# Editing a nanobody against general odorant-binding protein 99a

The target is general odorant-binding protein 99a from Sciaroidea, possibly a single domain of it: MKYFIFTVLLAAMVYTDHDHWQIQTAENLQSYREVCVAEHGITPEQIAKYKSWNFPDDDKTHSYINCIFKKMGLFDDATGFNVDHLVLQLGQNQNKDEVKAKIEKCAEKNENNDSPAVWTYRGMKCFIGENLPLVQTSLKKSS

The starting nanobody, numbered sequentially along its chain, was: DVQLVESGGGLVQPGGSLRLSCAASESISSSDDMAWYRQGPGEQRELVAVIFSNGLKVYADSVKGRFTISRDNAKNMVYLLMSNLRPEDTAVYYCNREFKEPWGQGTQVTVSS

Co-folded model of the target and the binder:
Amino acid sequence: MKYFIFTVLLAAMVYTDHDHWQIQTAENLQSYREVCVAEHGITPEQIAKYKSWNFPDDDKTHSYINCIFKKMGLFDDATGFNVDHLVLQLGQNQNKDEVKAKIEKCAEKNENNDSPAVWTYRGMKCFIGENLPLVQTSLKKSS
Amino acid sequence: DVQLVESGGGLVQPGGSLRLSCAASESISSSDDMAWYRQGPGEQRELVAVIFSNGLKVYADSVKGRFTISRDNAKNMVYLLMSNLRPEDTAVYYCNREFKEPWGQGTQVTVSS
Repeated sequence: MKYFIFTVLLAAMVYTDHDHWQIQTAENLQSYREVCVAEHGITPEQIAKYKSWNFPDDDKTHSYINCIFKKMGLFDDATGFNVDHLVLQLGQNQNKDEVKAKIEKCAEKNENNDSPAVWTYRGMKCFIGENLPLVQTSLKKSS
Repeated sequence: DVQLVESGGGLVQPGGSLRLSCAASESISSSDDMAWYRQGPGEQRELVAVIFSNGLKVYADSVKGRFTISRDNAKNMVYLLMSNLRPEDTAVYYCNREFKEPWGQGTQVTVSS
């Protein structure tokens, strides 16, 4: 029944209506990079490293990653990682149960009471290690 | 691969100005980060300036306030306006797309009295 299917799809998307969260695109990430670079005084050398997925363990990088994750709706300084958003964002075209297991492994509680920036960075490194990229970033795969 | 051709270098006195140009062989995507690097004698290539697709410009501390990066996507051009040049700005300057290969031949800037 086409109306029934339409109603089910609409209901599944209702919580993303208005200013609700949606999966973030590469264009969204580029916009957030610009804001977070400016906000945290990121240098040209750091920008180049981050573009190649090289995130050194330093305070500016921690703050930058925290800024990016918050802009993407994946992290909140008070409550931590949003697992539901992470599964949707990182699990595109993958087995959702397998992705969720990896995300729950990486999206730890802040039991060490680290700063939000350190907490976010630790999770981000874990996600990268599990091959869970934030967005499709390969605009140059045709070569 | 896209080819990048730098031009506009030369010999200039301290305090002088130069405008470097970079021509790309293919369209520069509006999503590309464009950059200028430089390499002095016996030095590693260093990143000098970045211009993001939406026009945000970021500079190394050594050139802030003296250099201006710009882009004209319609003409497939990137520019570096260098003012108040110093002897330490002497280097071969390279245009770059996305912080990776390929590199052009560069253009020599020499600041000397």

All structures and binding effects described here were computed, and none has been tested experimentally.

## Phe99Tyr

With Phe99Tyr in CDR3, the binder's predicted hold on the target loosened sharply. Phe99 had rested against the target's Ile47, Ala48 and Lys51, whereas the tyrosine design had no reliable pose. The added hydroxyl may have been hard to accommodate on this largely nonpolar patch.

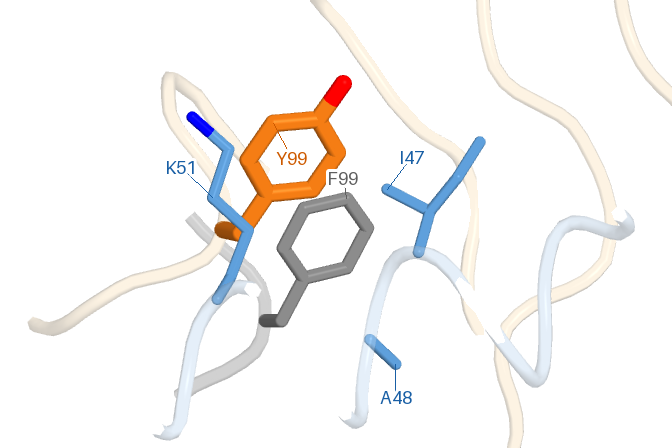
Phe99Tyr beside the target's Ile47, Ala48 and Lys51, with the old side chain in gray, the new one in orange and target residues in blue. Here and below, any dashes link polar atoms that lie close in one sampled model; the text counts only contacts that most of the models share.

## Glu98Arg

The Glu98Arg change in CDR3 badly hurt predicted binding. Glu98 had formed a salt bridge with the target's Lys51, and with arginine there the binder found no convincing placement. Reversing the charge probably turned attraction into repulsion.

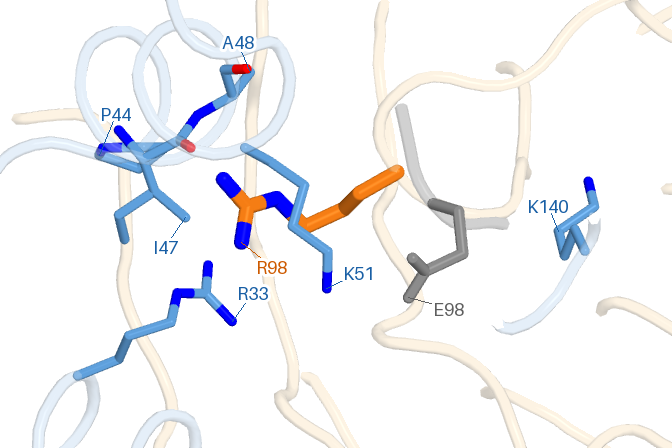
Glu98Arg laid onto the earlier design's pose, near target residues including Arg33, Ile47 and Lys51.

## Asp33Glu and Lys57Gln

Grafting Asp33Glu and Lys57Gln onto the current lead, still the starting sequence, improved its modeled grip. In CDR1, Glu33 kept aspartate's salt bridges to the target's Arg33 and Lys51 and added packing against Lys51, though a hydrogen bond to Gln30 was lost. The binder's Phe52 also lost contact with Arg33.

Position 57 in CDR2 made no lasting target contact before or after. Glutamate's longer reach may have helped, but neither edit was tested alone. Both were carried forward.

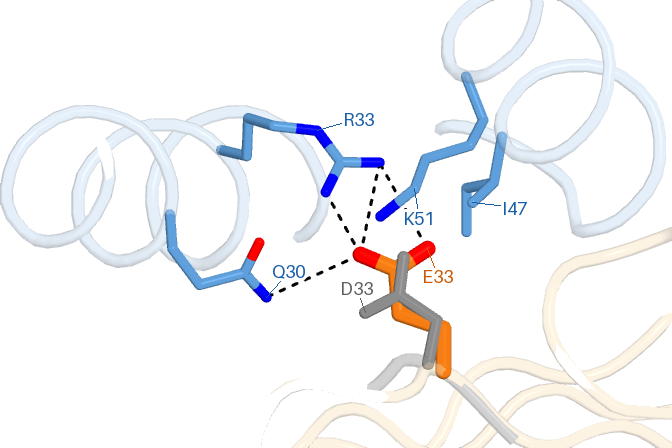
Asp33Glu with the target's Gln30, Arg33, Ile47 and Lys51.

## Leu56Arg

Leu56Arg in CDR2 was predicted to be strongly unfavorable for binding. Leucine had lain against the target's Glu34 and Val37, and the arginine design yielded no trustworthy pose. Despite the acid nearby, this spot seemed to suit a nonpolar side chain better than a long, charged one.

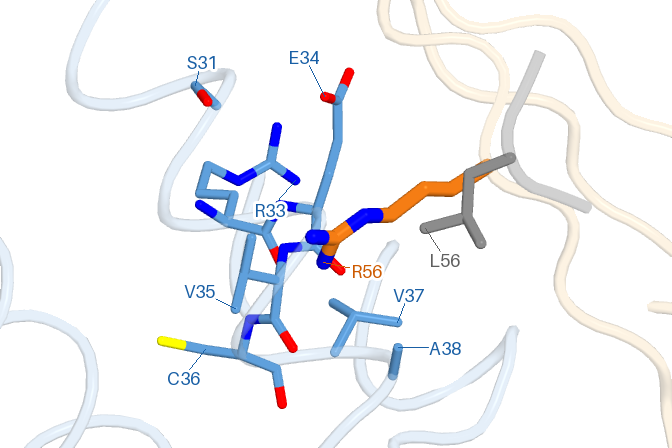
Leu56Arg laid onto the earlier design's pose, beside target residues including Glu34, Val37 and Ala38.

## Phe52Asn

With Phe52Asn in CDR2, the computed hold became far weaker. The phenyl ring had spanned the target's Glu34, Val37 and Ile47. Asparagine only grazed the target's Glu39, and the binder adopted a different pose, suggesting that the ring had been a hydrophobic anchor.

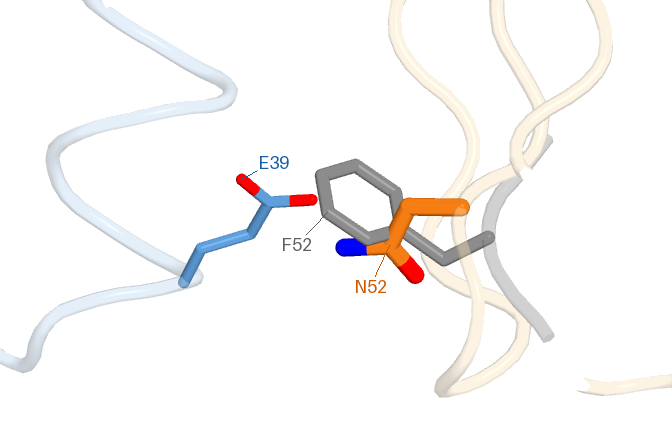
Phe52Asn and the target's Glu39, with the old binder laid onto the new pose.

## Glu33Leu and Tyr59Phe

Together, Glu33Leu and Tyr59Phe did major harm to predicted binding. Leu33 still touched the target's Lys51 but could not form salt bridges to it or to Arg33. Position 59 in CDR2 merely brushed the target's Pro44 either way.

The binder's Asp32 picked up a salt bridge to Lys51 and contact with Gln30, while its Glu98 lost the bridge to Lys51. Removing the acid at 33 was the likelier cause, though it was not isolated.

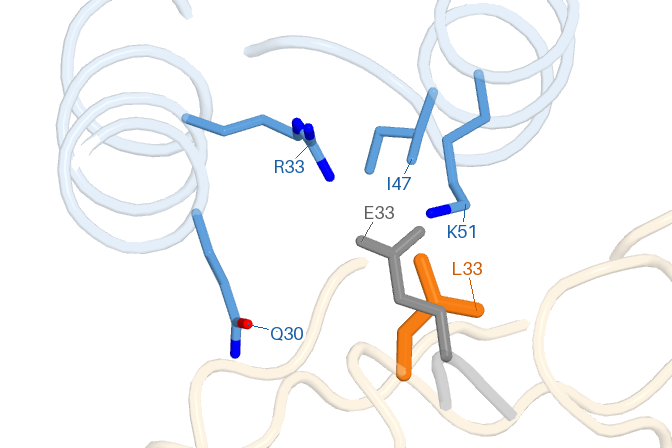
Glu33Leu with the target's Gln30, Arg33, Ile47 and Lys51.

## Asn54Arg

Adding Asn54Arg in CDR2 to the current lead strengthened its predicted grip. Asparagine had touched and hydrogen-bonded to the target's Glu34. Arginine kept the contact, bonded to Glu34 through a backbone hydrogen bond, and reached the target's Ser31 with another hydrogen bond.

The binder's Gly55 and Leu56 also gained backbone hydrogen bonds to Glu34. No salt bridge appeared, so the benefit may have come from how the loop settled around that residue. This design became the current lead.

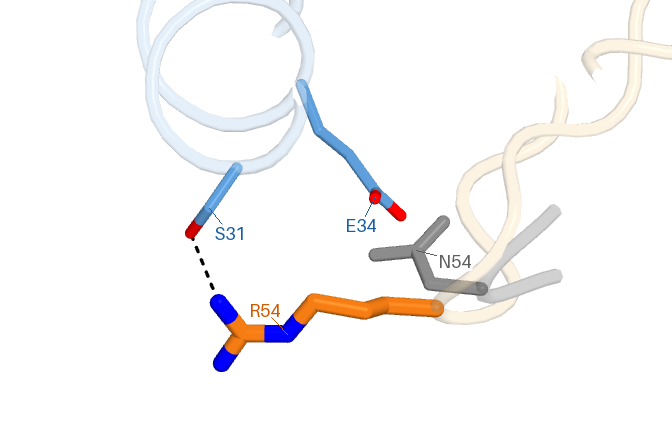
Asn54Arg with the target's Ser31 and Glu34.

## Ser31Thr and Leu56Asp

Ser31Thr with Leu56Asp was highly unfavorable for modeled binding. In CDR1, serine's backbone hydrogen bond to the target's Gln30 gave way to threonine contacts with Glu27, Gln30 and Lys141, including a hydrogen bond to Lys141. The binder's Glu33 gained packing against Lys51.

Leu56, however, had covered the target's Glu34, Val37 and Ala38. Aspartate abandoned the two nonpolar residues and put a negative charge beside Glu34, and the backbone bonds from binder positions 55 and 56 disappeared. That repulsion plausibly outweighed the new contacts, although the edits were only tested together.

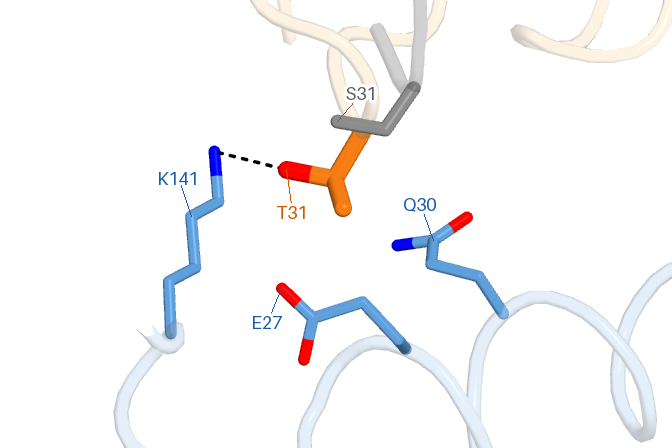
Ser31Thr with the target's Glu27, Gln30 and Lys141.

## Glu98Phe

With Glu98Phe, the predicted hold loosened greatly. The new ring leaned on the target's Ile47 and Lys51, but the salt bridge to Lys51 was gone and the binder's Phe99 lost contact with Ile47. Since both a basic and an aromatic replacement had fared poorly, the negative charge appeared to matter here.

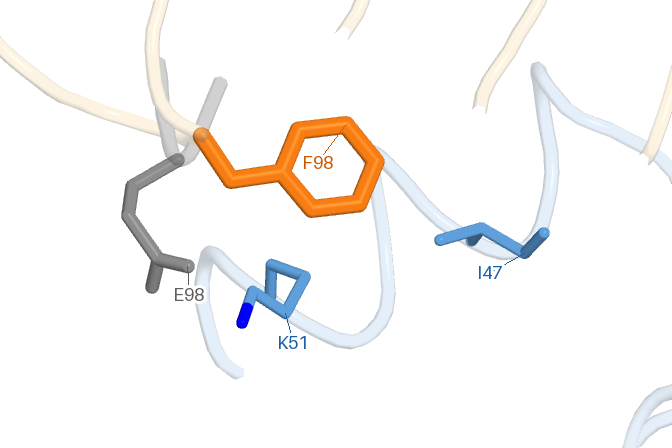
Glu98Phe with the target's Ile47 and Lys51.

## Arg54His

The Arg54His change was about neutral for computed binding. Histidine touched the target's Ser31 and Glu34, kept the backbone bond to Glu34, and traded the hydrogen bond to Ser31 for another to Glu34. The binder's Ser53 gained a backbone bond to Glu34 as Gly55 and Leu56 lost theirs. These shifts apparently balanced out, and the current lead kept arginine.

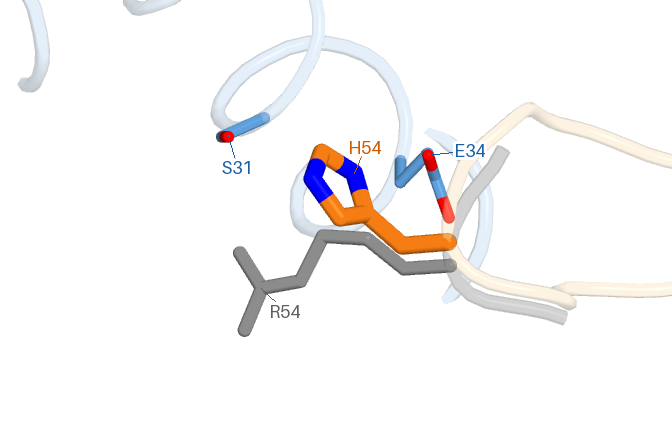
Arg54His with the target's Ser31 and Glu34.

## Leu56Met

Grafting Leu56Met onto the current lead left its predicted grip roughly unchanged. Methionine still met the target's Glu34 and Val37, but lost Ala38 and the backbone bond to Glu34. The binder's Ser31 and Gly55 also lost backbone bonds, and its Val58 left the target's Thr43.

Unlike the charged replacements, methionine preserved a nonpolar cover for Val37, which may have been what counted. Leucine stayed.

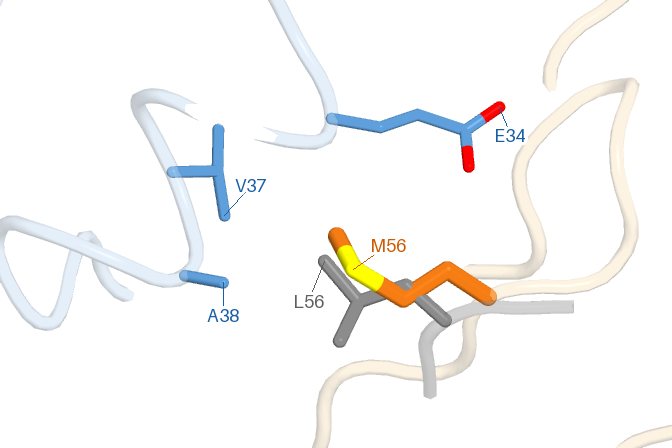
Leu56Met with the target's Glu34, Val37 and Ala38.

## Ser53Pro

Ser53Pro in CDR2 was favorable for predicted binding. Serine had only skimmed the target's Glu34, whereas proline nestled against Gln30. The binder's Glu33 gained a hydrogen bond to Gln30, while its Ser31 lost a backbone bond to that residue. Proline restricts backbone motion, so it may also have steadied the loop. The edit joined the current lead.

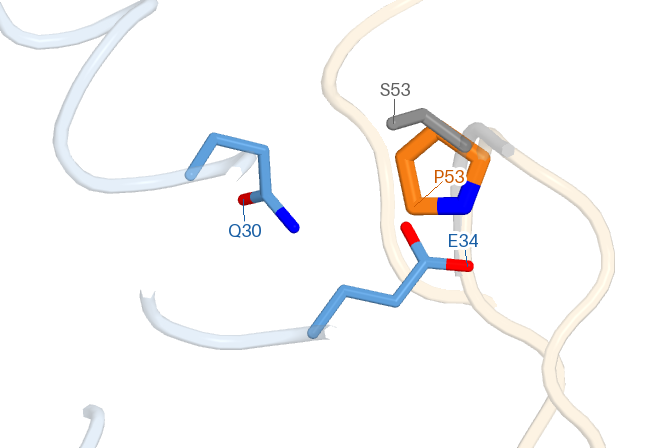
Ser53Pro with the target's Gln30 and Glu34.

## Phe52Tyr and Pro53Gln

With Phe52Tyr and Pro53Gln, the modeled hold slackened dramatically. Tyrosine retained the target's Glu34 and Val37 but lost Ile47, and glutamine replaced proline's packing with glancing contacts to Gln30 and Glu34.

The binder also lost Glu33's hydrogen bond to Gln30, Val50's contact with Pro44 and Glu98's salt bridge to Lys51. Either the added hydroxyl or a more flexible loop could have unsettled the interface.

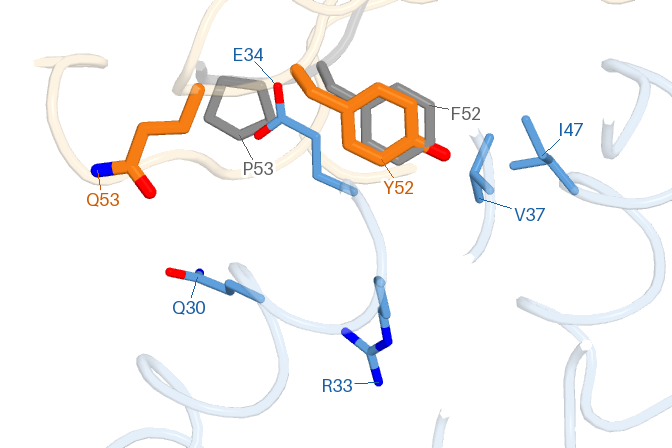
Phe52Tyr and Pro53Gln with the target's Gln30, Arg33, Glu34, Val37 and Ile47.

## Arg54Glu

The Arg54Glu change made little difference to predicted binding. Glutamate lost contact with the target's Ser31 but kept both the packing and the backbone bond with Glu34. Tolerance of a charge reversal argued against positive charge as the source of arginine's earlier benefit. The current lead was retained.

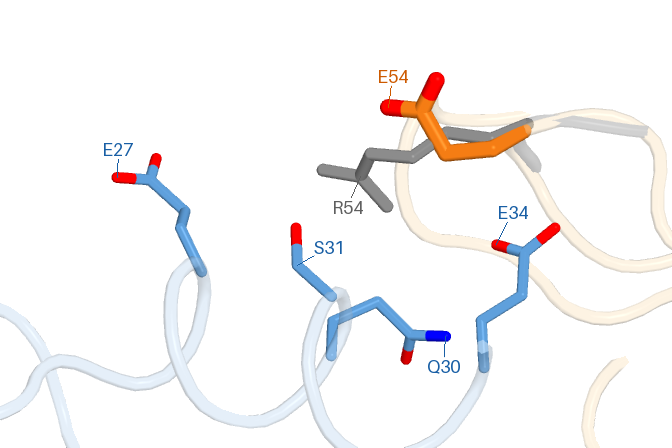
Arg54Glu with the target's Glu27, Gln30, Ser31 and Glu34.

## Phe99Trp

Putting Phe99Trp into the current lead loosened its computed grip. Tryptophan still reached the target's Ile47 and Lys51, but no longer Ala48. The binder's Glu33 and Glu98 both lost their salt bridges to Lys51, and its Val50 came off Pro44. The larger ring seemed to disturb the arrangement around the lysine.

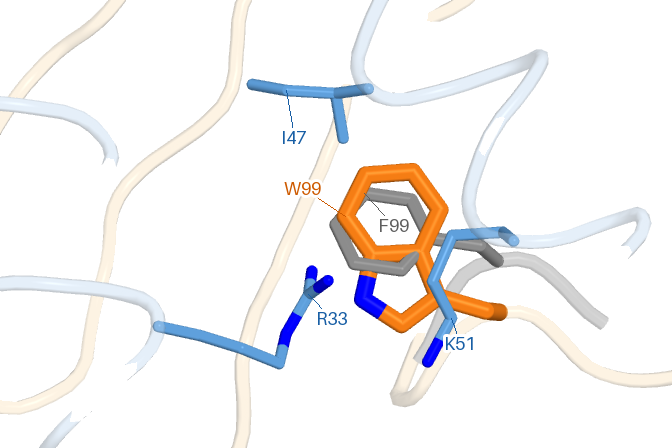
Phe99Trp with the target's Arg33, Ile47 and Lys51, the old binder laid onto the new pose.

## Phe99Lys

Phe99Lys was predicted to be very unfavorable for binding. The ring's contacts with the target's Ile47, Ala48 and Lys51 shrank to faint ones with Ala48 and Ser52. The binder's framework Leu47 gained contact with Ile47, but its Val50 left Pro44 and its Glu98 lost the salt bridge. Lysine probably supplied too little nonpolar surface while bringing a like charge toward Lys51.

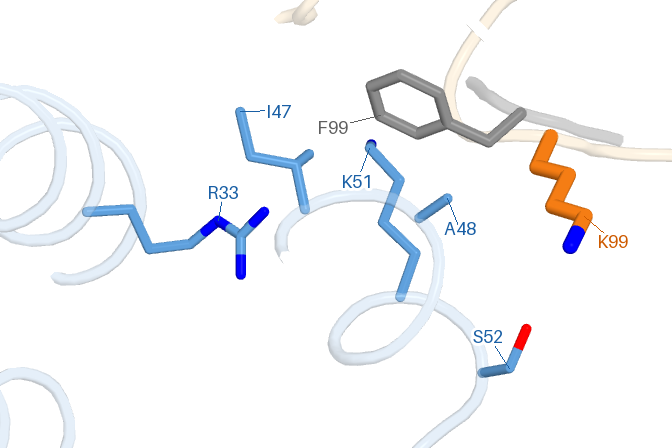
Phe99Lys with target residues including Ile47, Ala48, Lys51 and Ser52.

## Arg54Lys

With Arg54Lys, the predicted hold was essentially unchanged. Lysine gave up the target's Ser31 but preserved the packing and backbone bond with Glu34, and the binder's Glu33 gained packing against the target's Arg33. Those contacts with Glu34, shared by arginine, histidine, glutamate and lysine, seemed to matter more than charge. Arginine stayed.

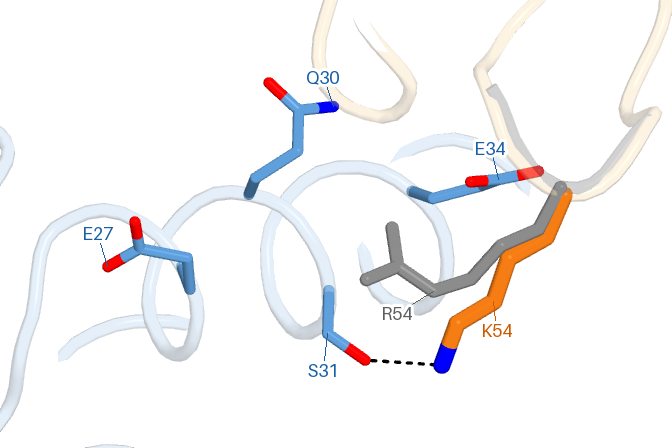
Arg54Lys with the target's Glu27, Gln30, Ser31 and Glu34.

## The final design

The best design carried Asp33Glu, Ser53Pro, Asn54Arg and Lys57Gln. It was predicted to bind far better than the starting nanobody, with a confidently modeled interface.

Its sequence was: DVQLVESGGGLVQPGGSLRLSCAASESISSSDEMAWYRQGPGEQRELVAVIFPRGLQVYADSVKGRFTISRDNAKNMVYLLMSNLRPEDTAVYYCNREFKEPWGQGTQVTVSS

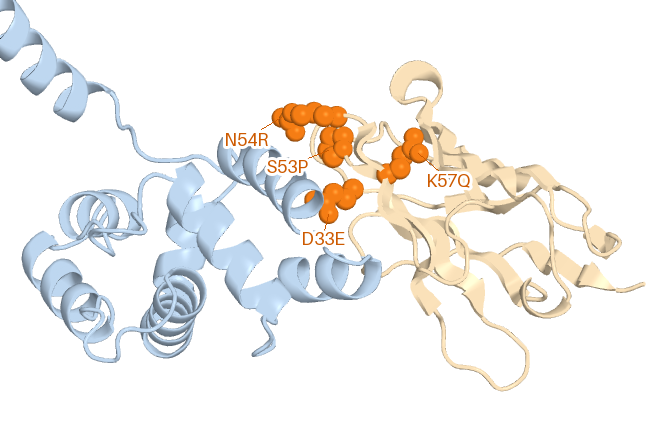
The final complex, with the target in pale blue, the binder in pale orange and side chains that differ from the start as orange spheres.

## What this target wants from a binder

The predictions favored acids facing the target's basic residues: the binder's Glu33 paired with Arg33 and Lys51, and its Glu98 with Lys51. Every design reported to lose the Glu98 bridge fared worse.

They also favored nonpolar side chains along the target's helices. Phenylalanine suited binder position 52, over Glu34, Val37 and Ile47, and position 99, over Ile47, Ala48 and Lys51. Leucine or methionine suited position 56, beside Val37. The binder's Leu47, Val50 and Val58 gathered around the target's Pro44, but were never varied.

In CDR2, the models preferred proline at 53, against the target's Gln30, and backbone hydrogen bonds from positions 54 to 56 to Glu34. Position 54 accepted either charge.

The edits to avoid, according to these predictions, were removing the acid at 98 or probably 33, placing a charge at 56, making 52 more polar, and replacing Phe99, even with another aromatic residue.